The target is a thioredoxin family protein from an unclassified Algoriphagus, possibly a single domain of it.

Target sequence: MSTLPKTKVKILHSSCCSIFPPIREQVERVAAGKNIQVEVEELSEMKDTMLYGALRFPSLVIHGKVYSYDEYAEDEKLVALLK

Starting nanobody, numbered sequentially along the chain: QVQLQESGGGLVQAGGSLRLSCAASGNTSSIKASGWYRQAPGKERELVAGITKNGYTNYADSVKGRFTISRDNAKNTVYLQMNSLKPEDTAVYYCAVGLRYFLEIGDPDNYWGQGTQVTVSS

The two are predicted to dock like this:
């Protein structure tokens, strides 16, 4: 039997307000559908987002790599990043 | 580029209904997110409802259960059905579209309509 650690997901936003869509809900839903445990954190302050070197927003940080949400917005692509 | 034509605003009594339309033309195949914002006098423009190309929808808490956003891909048109209208819904409503899967005020990849007035009288 394997006990997998939680997949840590950081969602990087360019600002705190009036941003659509709510990516956390999507991440949690697709993870649950594959029995993947996730820990989701949303960051919008420049000091935090600069730490990860994100060039476009929204972005995802998963397994230490930065991904543009725009490229992985479809459920199947997003869940592949979580594995 | 994308051009937007809004319609459907007007004067309505409290409890009434309106349906806003936002027809898009130009490079419409690049649109990945659409939504409605509103701005009441003296207030900041706020998100009312949004819908993504993949069908995800979201609503401001103040309109949830009363407003419905939808999209007709054949007509490149986004609708906002507004039911049970209240005087506090009075605002200029702006259609917005984005070439990425998000909408954000001030983003150069977002396009905006001219606005349509909705006035709800008691």
């Amino acid at each position: 039997m394997s006990t997998l650690p939680k997949t840590k997901v950081k969602i990087l936003h360019s600002s705190c307000c009036s941003i659509f869509p709510p990516i956390r809900e999507q991440v949690e839903r697709v993870a649950a559908g594959k029995n993947i445990q996730v820990e989701v954190e949303e960051l919008s302050e420049m000091k935090d987002t600069m730490l990860y070197g994100a060039l476009r927003f929204p972005s995802l940080v998963i397994h230490g790599k930065v991904y543009s949400y725009d490229e992985y917005a479809e459920d199947e692509k997003l869940v592949a990043l979580l594995k | 580029q994308v051009q937007l034509q809004e319609s459907g605003g007007g004067l309505v009594q409290a409890g009434g209904s309106l349906r806003l339309s936002c027809a898009a033309s130009g490079n419409t195949s690049s649109i990945k997110a659409s939504g409605w914002y509103r701005q009441a006098p003296g207030k900041e423009r706020e998100l009312v409802a949004g819908i993504t190309k993949n069908g995800y929808t979201n609503y401001a808490d103040s309109v949830k259960g009363r407003f419905t956003i939808s999209r007709d891909n054949a007509k490149n048109t986004v609708y906002l059905q507004m039911n049970s209208l209240k005087p506090e819904d009075t605002a200029v409503y702006y259609c917005a579209v984005g070439l990425r899967y998000f909408l954000e005020i001030g983003d150069p990849d977002n396009y905006w309509g001219q606005g349509t007035q909705v006035t709800v009288s008691s």

Every structure and binding outcome here is a computed prediction, and nothing has been measured.

## Design 1: positions 32 and 58

With histidine in place of Lys32 in CDR1 and leucine in place of Asn58 in CDR2, the nanobody is predicted to bind worse. Neither version settles convincingly on the target, so contacts cannot explain the drop. The starting sequence remains the reference, the best design so far.

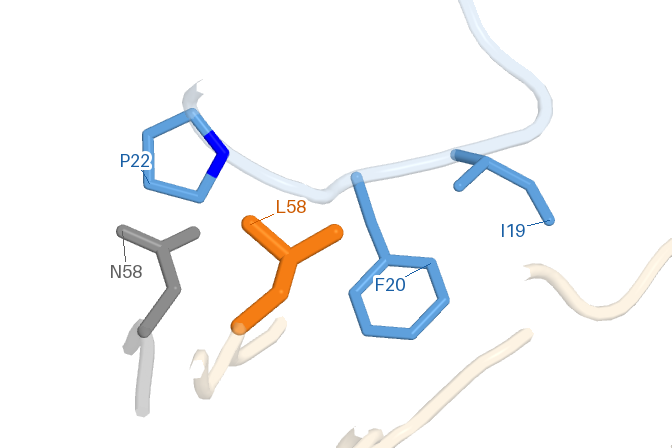
Leucine in place of Asn58 near target Ile19, Phe20 and Pro22, with the old side chain gray, the new one orange and target residues blue. Only one of the repeated predictions is pictured each time, with dashes for its possible hydrogen bonds; the discussion ignores those that don't recur across predictions.

## Design 2: positions 101 and 109

Leucine in place of Tyr101 and glutamate in place of Asp109, both in CDR3, are predicted to be tolerated, with little change. The binding mode is still unresolved, so this says little about either position. Neither mutation is kept.

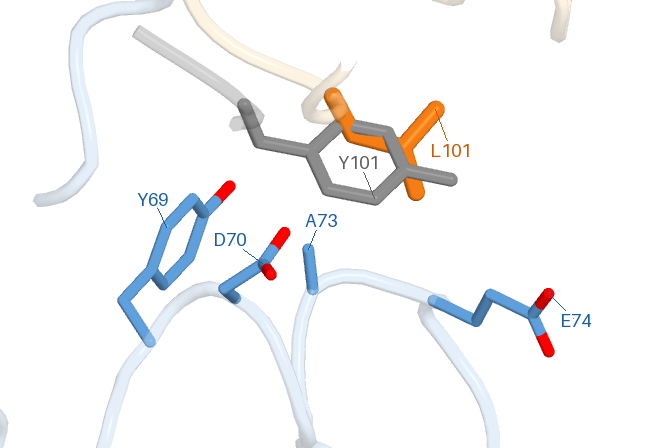
Leucine in place of Tyr101, with target Tyr69, Asp70, Ala73 and Glu74.

## Design 3: positions 100 and 109

Glutamate in place of Arg100 and phenylalanine in place of Asp109 give a predicted loss. CDR3 has one charge reversed and another removed, but there are no dependable contacts to show which matters. The reference stands.

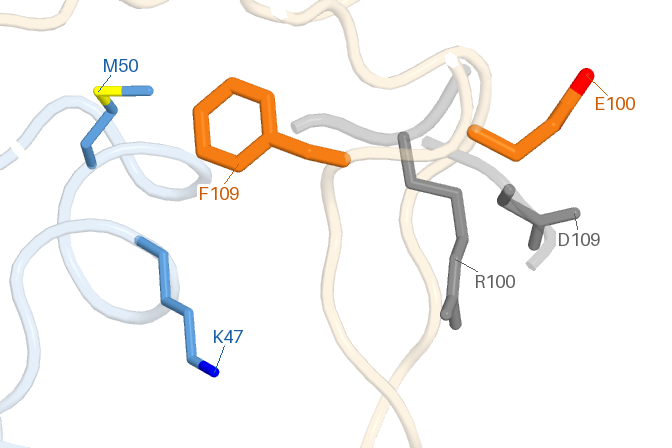
Glutamate in place of Arg100 and phenylalanine in place of Asp109, with target Lys47 and Met50 and the old binder overlaid on the new pose.

## Design 4: positions 56 and 102

Leucine in place of Tyr56 in CDR2 and isoleucine in place of Phe102 in CDR3 make the nanobody more likely to bind, by the model. A defined complex now appears. Ile102 rests against target Pro58 and Tyr69, while Leu56 only grazes target Phe20 and Pro21. A compact aliphatic side chain may fit beside the target's rings better than phenylalanine does, though this pair cannot separate the two mutations. This becomes the reference.

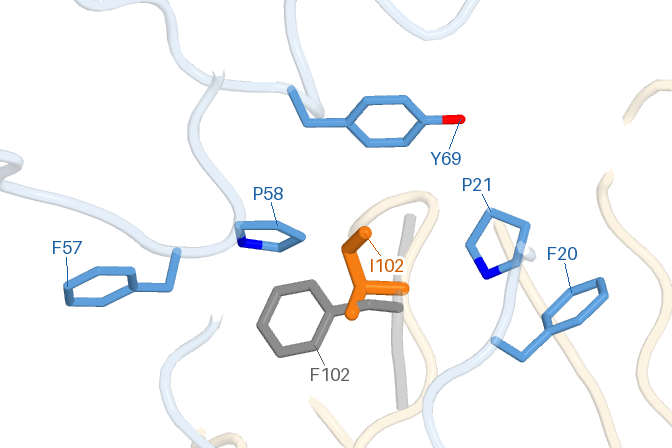
Isoleucine in place of Phe102, with target Phe20, Pro21, Phe57, Pro58 and Tyr69.

## Design 5: positions 56 and 101

Tyrosine in place of Leu56 and phenylalanine in place of Tyr101 leave predicted binding about the same. The restored Tyr56 lies more fully against target Phe20, Pro21 and Pro22. Phe101 keeps the backbone hydrogen bond to target Asp70 and the contact with target Ala73, so the hydroxyl looks dispensable. Because the complex survives the return of Tyr56, Ile102 is the likelier source of the previous gain. Design 4 remains the reference.

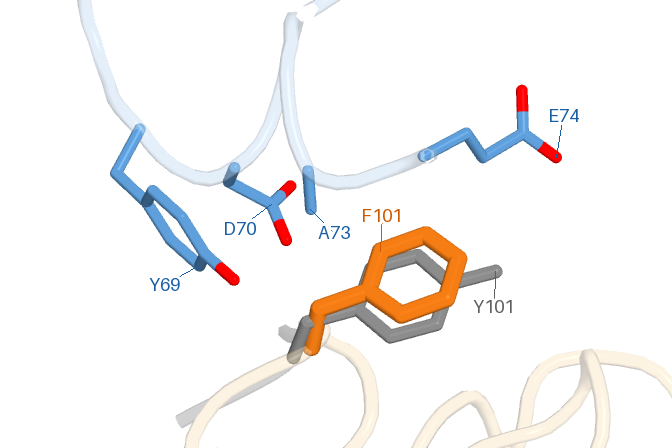
Phenylalanine in place of Tyr101, with target Tyr69, Asp70, Ala73 and Glu74.

## Design 6: positions 101 and 103

Aspartate in place of Tyr101 and methionine in place of Leu103 are predicted to be very damaging. In the reference, Leu103 leans on target Phe20, and their backbones share a hydrogen bond. The variant has no reliable placement. Methionine is a fairly mild change, so suspicion falls on Asp101, which removes the ring from target Ala73 and brings a negative charge near target Asp70. Both are dropped.

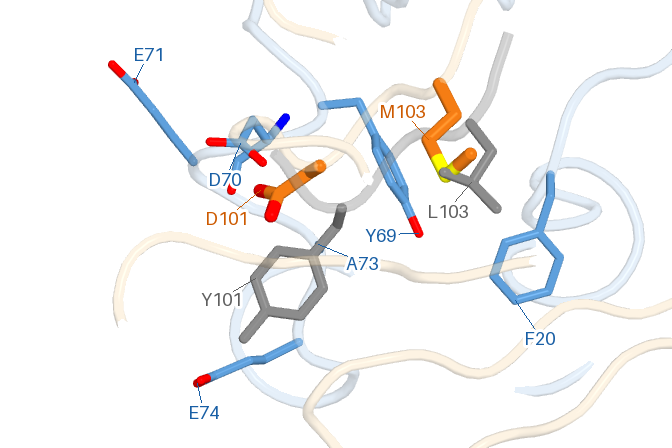
Aspartate in place of Tyr101 and methionine in place of Leu103, overlaid on the earlier pose, with target Phe20, Tyr69, Asp70, Glu71, Ala73 and Glu74.

## Design 7: positions 101 and 102

Pairing aspartate in place of Tyr101 with valine in place of Ile102 gives a large predicted loss, and the complex is again ill-defined. Valine offers less surface to target Pro58 and Tyr69, which may contribute. Still, Asp101 is common to this design and the previous one, strengthening the case against it. The reference is unchanged.

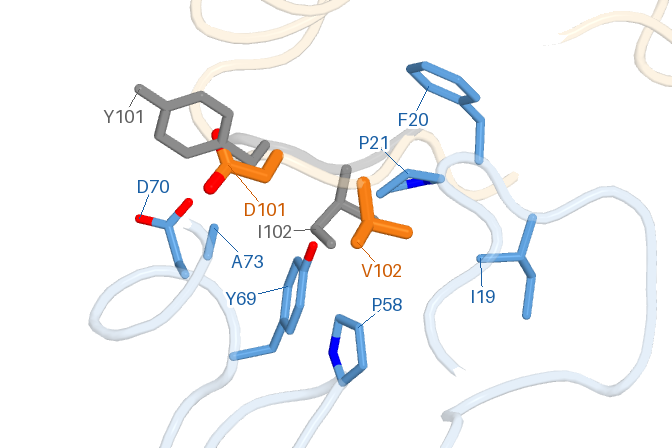
Aspartate in place of Tyr101 and valine in place of Ile102, overlaid on the earlier pose, with target Ile19, Phe20, Pro21, Pro58, Tyr69, Asp70 and Ala73.

## Design 8: positions 101 and 105

With arginine in place of Tyr101 and serine in place of Ile105, the nanobody is predicted to bind much worse. Ile105 only brushes target Ser15 and Ser18 in the reference. Arginine might seem a good partner for target Asp70, yet no clear complex forms. Position 101 probably needs an uncharged surface against target Ala73, although Ser105 could share the blame. Neither is kept.

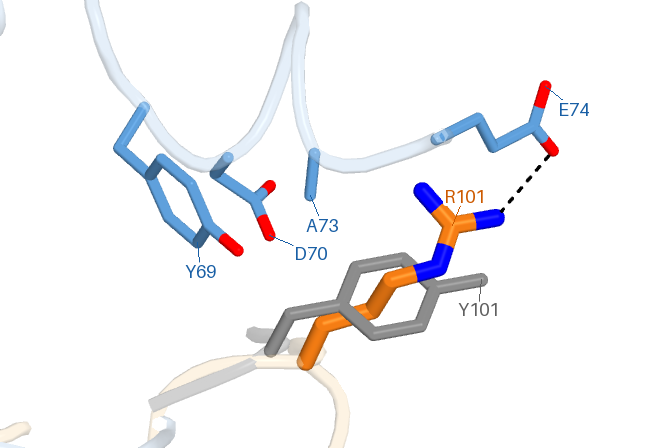
Arginine in place of Tyr101, with target Tyr69, Asp70, Ala73 and Glu74.

## Design 9: positions 103 and 104

Glutamate in place of Leu103 and aspartate in place of Glu104 are expected to reduce affinity sharply. In the reference, Glu104 hydrogen-bonds to target Ser14 and Ser15, including the latter's backbone, and lies against target Ile19. The shorter aspartate may fall short of those serines, while Glu103 would press a charge onto target Phe20. Either could explain why the model cannot place this variant, which is discarded.

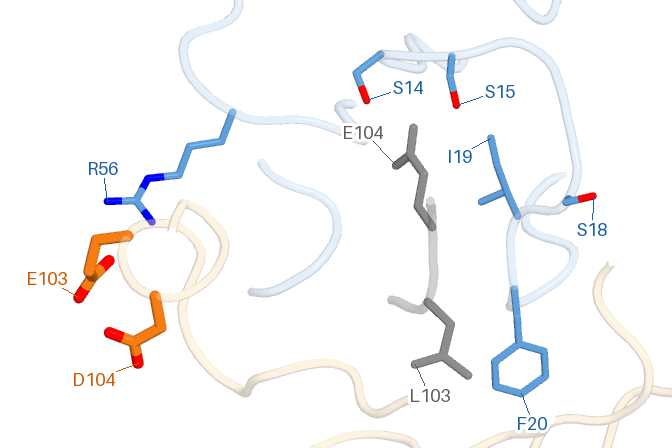
Glutamate in place of Leu103 and aspartate in place of Glu104, overlaid on the earlier pose, with target Ser14, Ser15, Ser18, Ile19, Phe20 and Arg56.

## Design 10: positions 52 and 100

Isoleucine in place of Thr52 in CDR2 and serine in place of Arg100 make binding less likely, by the model. In the reference, Thr52 sits against target Phe20, and Arg100 hydrogen-bonds to the backbone of target Phe57 while lying along target Asp70. Serine probably lacks that reach, and isoleucine may crowd the phenyl ring. The variant's position is uncertain, and the reference stays.

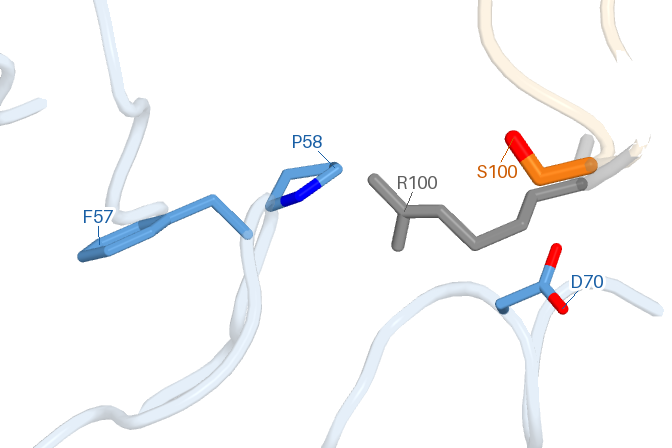
Serine in place of Arg100, with target Phe57, Pro58 and Asp70.

## Design 11: positions 54 and 103

A predicted loss follows from glycine in place of Asn54 in CDR2 and tryptophan in place of Leu103. Asn54 makes only a glancing contact with target Glu74 in the reference, and the variant has no well-defined interface. Tryptophan may be too bulky for leucine's spot on target Phe20, or glycine may loosen CDR2. Neither is carried forward.

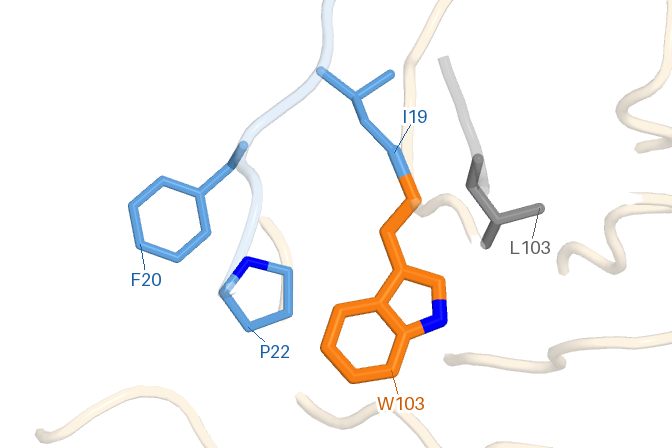
Tryptophan in place of Leu103, with target Ile19, Phe20 and Pro22.

## Design 12: positions 56 and 103

Arginine in place of Leu56 and arginine in place of Leu103 are predicted to be damaging. Both leucines face the nonpolar patch around target Phe20, which offers little to compensate a charge. That is a plausible reason the model loses track of the complex. Design 4 remains the reference.

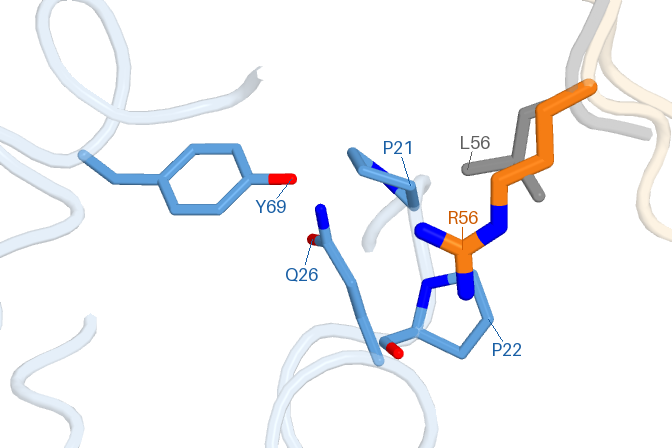
Arginine in place of Leu56, overlaid on the earlier pose, with target Pro21, Pro22, Gln26 and Tyr69.

## Design 13: positions 52 and 107

Glycine in place of Thr52 and phenylalanine in place of Asp107 in CDR3 are expected to enhance affinity greatly. The direct contacts hardly explain it. Gly52 merely skims target Phe20, where threonine sat snugly, and Phe107 just reaches target Phe57, whereas aspartate had no lasting partner.

The larger changes are elsewhere. Binder Asn54 gains a hydrogen bond to target Tyr69 and a contact with target Ala73, and binder Leu56 settles onto target Pro22. Meanwhile, binder Lys32 loses its salt bridge to target Asp70, Tyr37 its hydrogen bond to the target Ser18 backbone, and Leu47 its contact with target Phe20. Removing the threonine side chain may let CDR2 seat differently, but neither mutation is tested alone. Both enter the new reference.

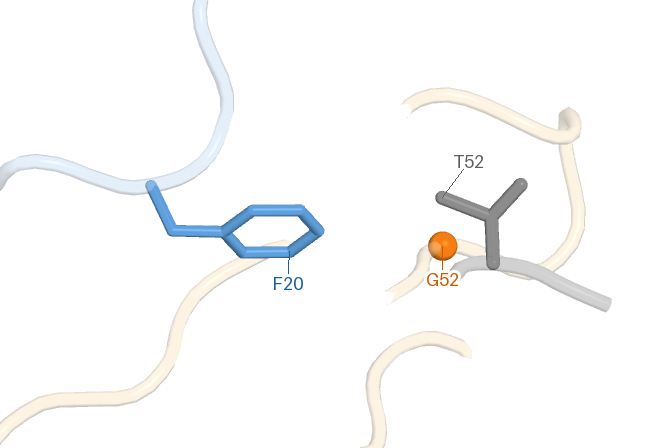
Glycine in place of Thr52, with target Phe20.

## Design 14: positions 56 and 102

With tyrosine in place of Leu56 and leucine in place of Ile102, the nanobody is predicted to bind better. Leu56 touches target Pro22 and Gln26. Tyrosine keeps those contacts, extends to the target's helical residues Arg29 and Asp75, and hydrogen-bonds to Asp75. Leu102 rests on target Pro58 just as isoleucine does, and binder Asn54 gives up its packing against target Ala73.

The new contacts point to Tyr56, without isolating it. The same mutation brings no net benefit in design 5, where it faces target Phe20, Pro21 and Pro22, so its value probably depends on how CDR2 is seated. This becomes the reference.

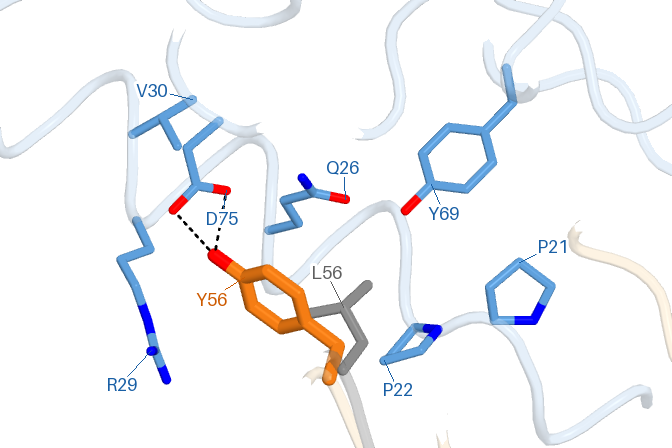
Tyrosine in place of Leu56, with target Pro21, Pro22, Gln26, Arg29, Val30, Tyr69 and Asp75.

## Design 15: positions 100 and 102

Proline in place of Arg100 and histidine in place of Leu102 make binding far less likely, by the model. In the reference, Arg100 forms a salt bridge with target Asp70 and a hydrogen bond to the target Phe57 backbone, despite lying against the like-charged target Arg56. Proline can supply neither and restricts the loop, while histidine brings a polar ring to target Pro58. No credible complex remains, and both are dropped.

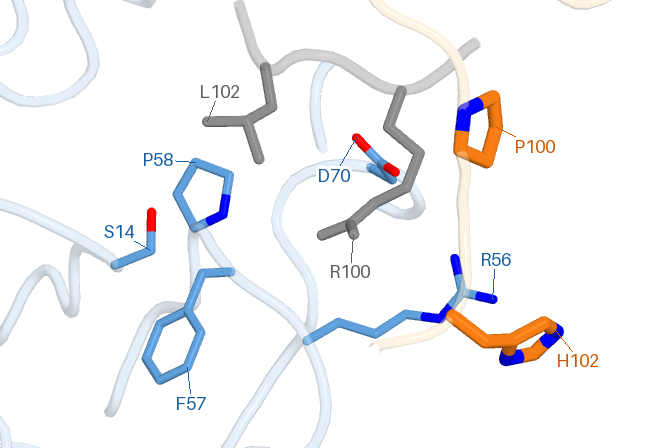
Proline in place of Arg100 and histidine in place of Leu102, overlaid on the earlier pose, with target Ser14, Arg56, Phe57, Pro58 and Asp70.

## Design 16: positions 50 and 58

Serine in place of Gly50 and arginine in place of Asn58, both in CDR2, give a large predicted loss. The contacts alone would suggest otherwise. Ser50 meets target Phe20 more fully than glycine does. Arg58 keeps asparagine's hydrogen bond to the target Ile19 backbone and its contact with target Pro22, adding packing on Ile19 and a salt bridge to target Glu25. Crowding near Phe20 is one possibility, but the cause is unclear. The reference stands.

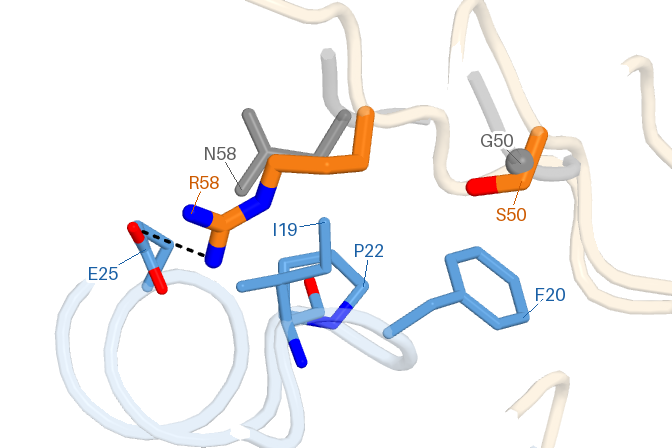
Arginine in place of Asn58 and serine in place of Gly50, with target Ile19, Phe20, Pro22 and Glu25.

## Design 17: positions 54 and 56

The nanobody is predicted to bind much worse with glutamine in place of Asn54 and lysine in place of Tyr56. In the reference, Asn54 hydrogen-bonds to target Tyr69 and the target Ala73 backbone, a geometry the longer glutamine may miss. Lysine could pair with target Asp75, but lacks tyrosine's flat surface and would approach target Arg29. The variant cannot be placed with confidence and is set aside.

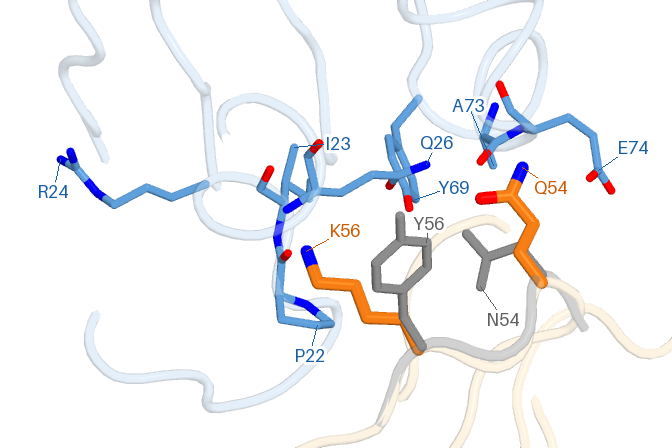
Glutamine in place of Asn54 and lysine in place of Tyr56, overlaid on the earlier pose, with target Pro22, Ile23, Arg24, Gln26, Tyr69, Ala73 and Glu74.

## Design 18: positions 54 and 103

Lysine in place of Asn54 and phenylalanine in place of Leu103 are expected to reduce affinity substantially. Lysine is unlikely to reproduce the short amide's hydrogen bonds, and phenylalanine may fit poorly where leucine meets target Phe20. With the binding mode unresolved, the two effects cannot be separated. Neither mutation is kept.

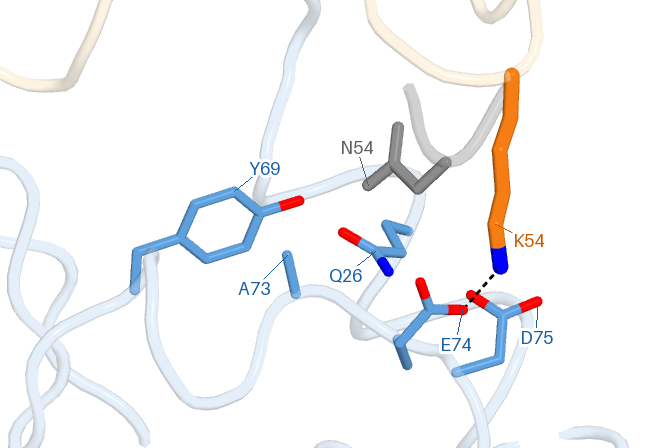
Lysine in place of Asn54, with target Gln26, Tyr69, Ala73, Glu74 and Asp75.

## Design 19: positions 57 and 102

Isoleucine in place of Thr57 in CDR2 and tyrosine in place of Leu102 are predicted to be highly damaging. Position 57 loses its faint touch on target Pro22, while Tyr102 keeps target Pro58 and also reaches target Ile19. In the framework, Leu47 moves from target Ile19 to Ser18 and Phe20, and Tyr37 regains its hydrogen bond to the target Ser18 backbone. Binder Asn54 loses its hydrogen bond to target Tyr69, and Tyr56 its packing on target Asp75.

This partly reverses the rearrangement in design 13, perhaps because a large ring at 102 shifts the nanobody. Both mutations are dropped.

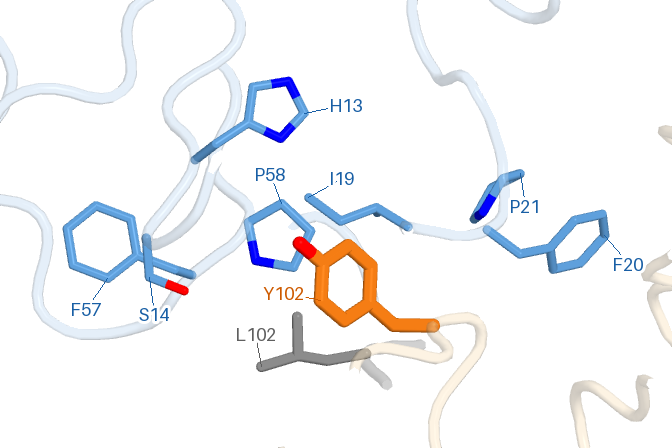
Tyrosine in place of Leu102, with target His13, Ser14, Ile19, Phe20, Pro21, Phe57 and Pro58.

## What the predictions favor

The best overall is design 14, which is predicted to bind far better than the start, with moderate confidence in its interface. It has glycine in place of Thr52, leucine in place of Phe102 and phenylalanine in place of Asp107, with position 56 back at tyrosine.

Final sequence: QVQLQESGGGLVQAGGSLRLSCAASGNTSSIKASGWYRQAPGKERELVAGIGKNGYTNYADSVKGRFTISRDNAKNTVYLQMNSLKPEDTAVYYCAVGLRYLLEIGFPDNYWGQGTQVTVSS

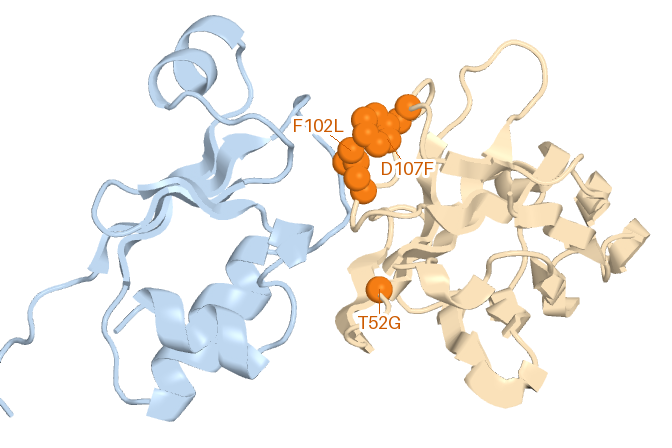
The final complex, with the target pale blue, the binder pale orange and side chains that differ from the start as orange spheres.

Around the target's Ile19 and Phe20 loop, the predictions favor modest nonpolar side chains: binder Ala33 and Leu103 against Phe20, framework Leu47 against Ile19, and glycines at 50 and 52 that probably leave room. Target Pro58 is best met by leucine or isoleucine at 102. Position 101 suits an uncharged ring beside target Tyr69, Asp70 and Ala73.

The favored polar contacts appear to depend on reach. Arg100 spans target Asp70 and the Phe57 backbone, and Glu104 meets target Ser14 and Ser15. The short amide of Asn54 links target Tyr69 and the Ala73 backbone, while that of Asn58 meets the target Ile19 backbone. Tyr56 stretches from target Pro22 to Asp75. Phe107 accompanies the largest predicted gain, though its own role is uncertain.

The predictions argue against charges at 56, 101 and 103, aromatic rings at 102 and 103, and replacing Asn54 or Arg100. Since all these mutations come in pairs, each preference is an inference. Extra contacts alone are a poor guide, because even a new salt bridge can accompany a large predicted loss.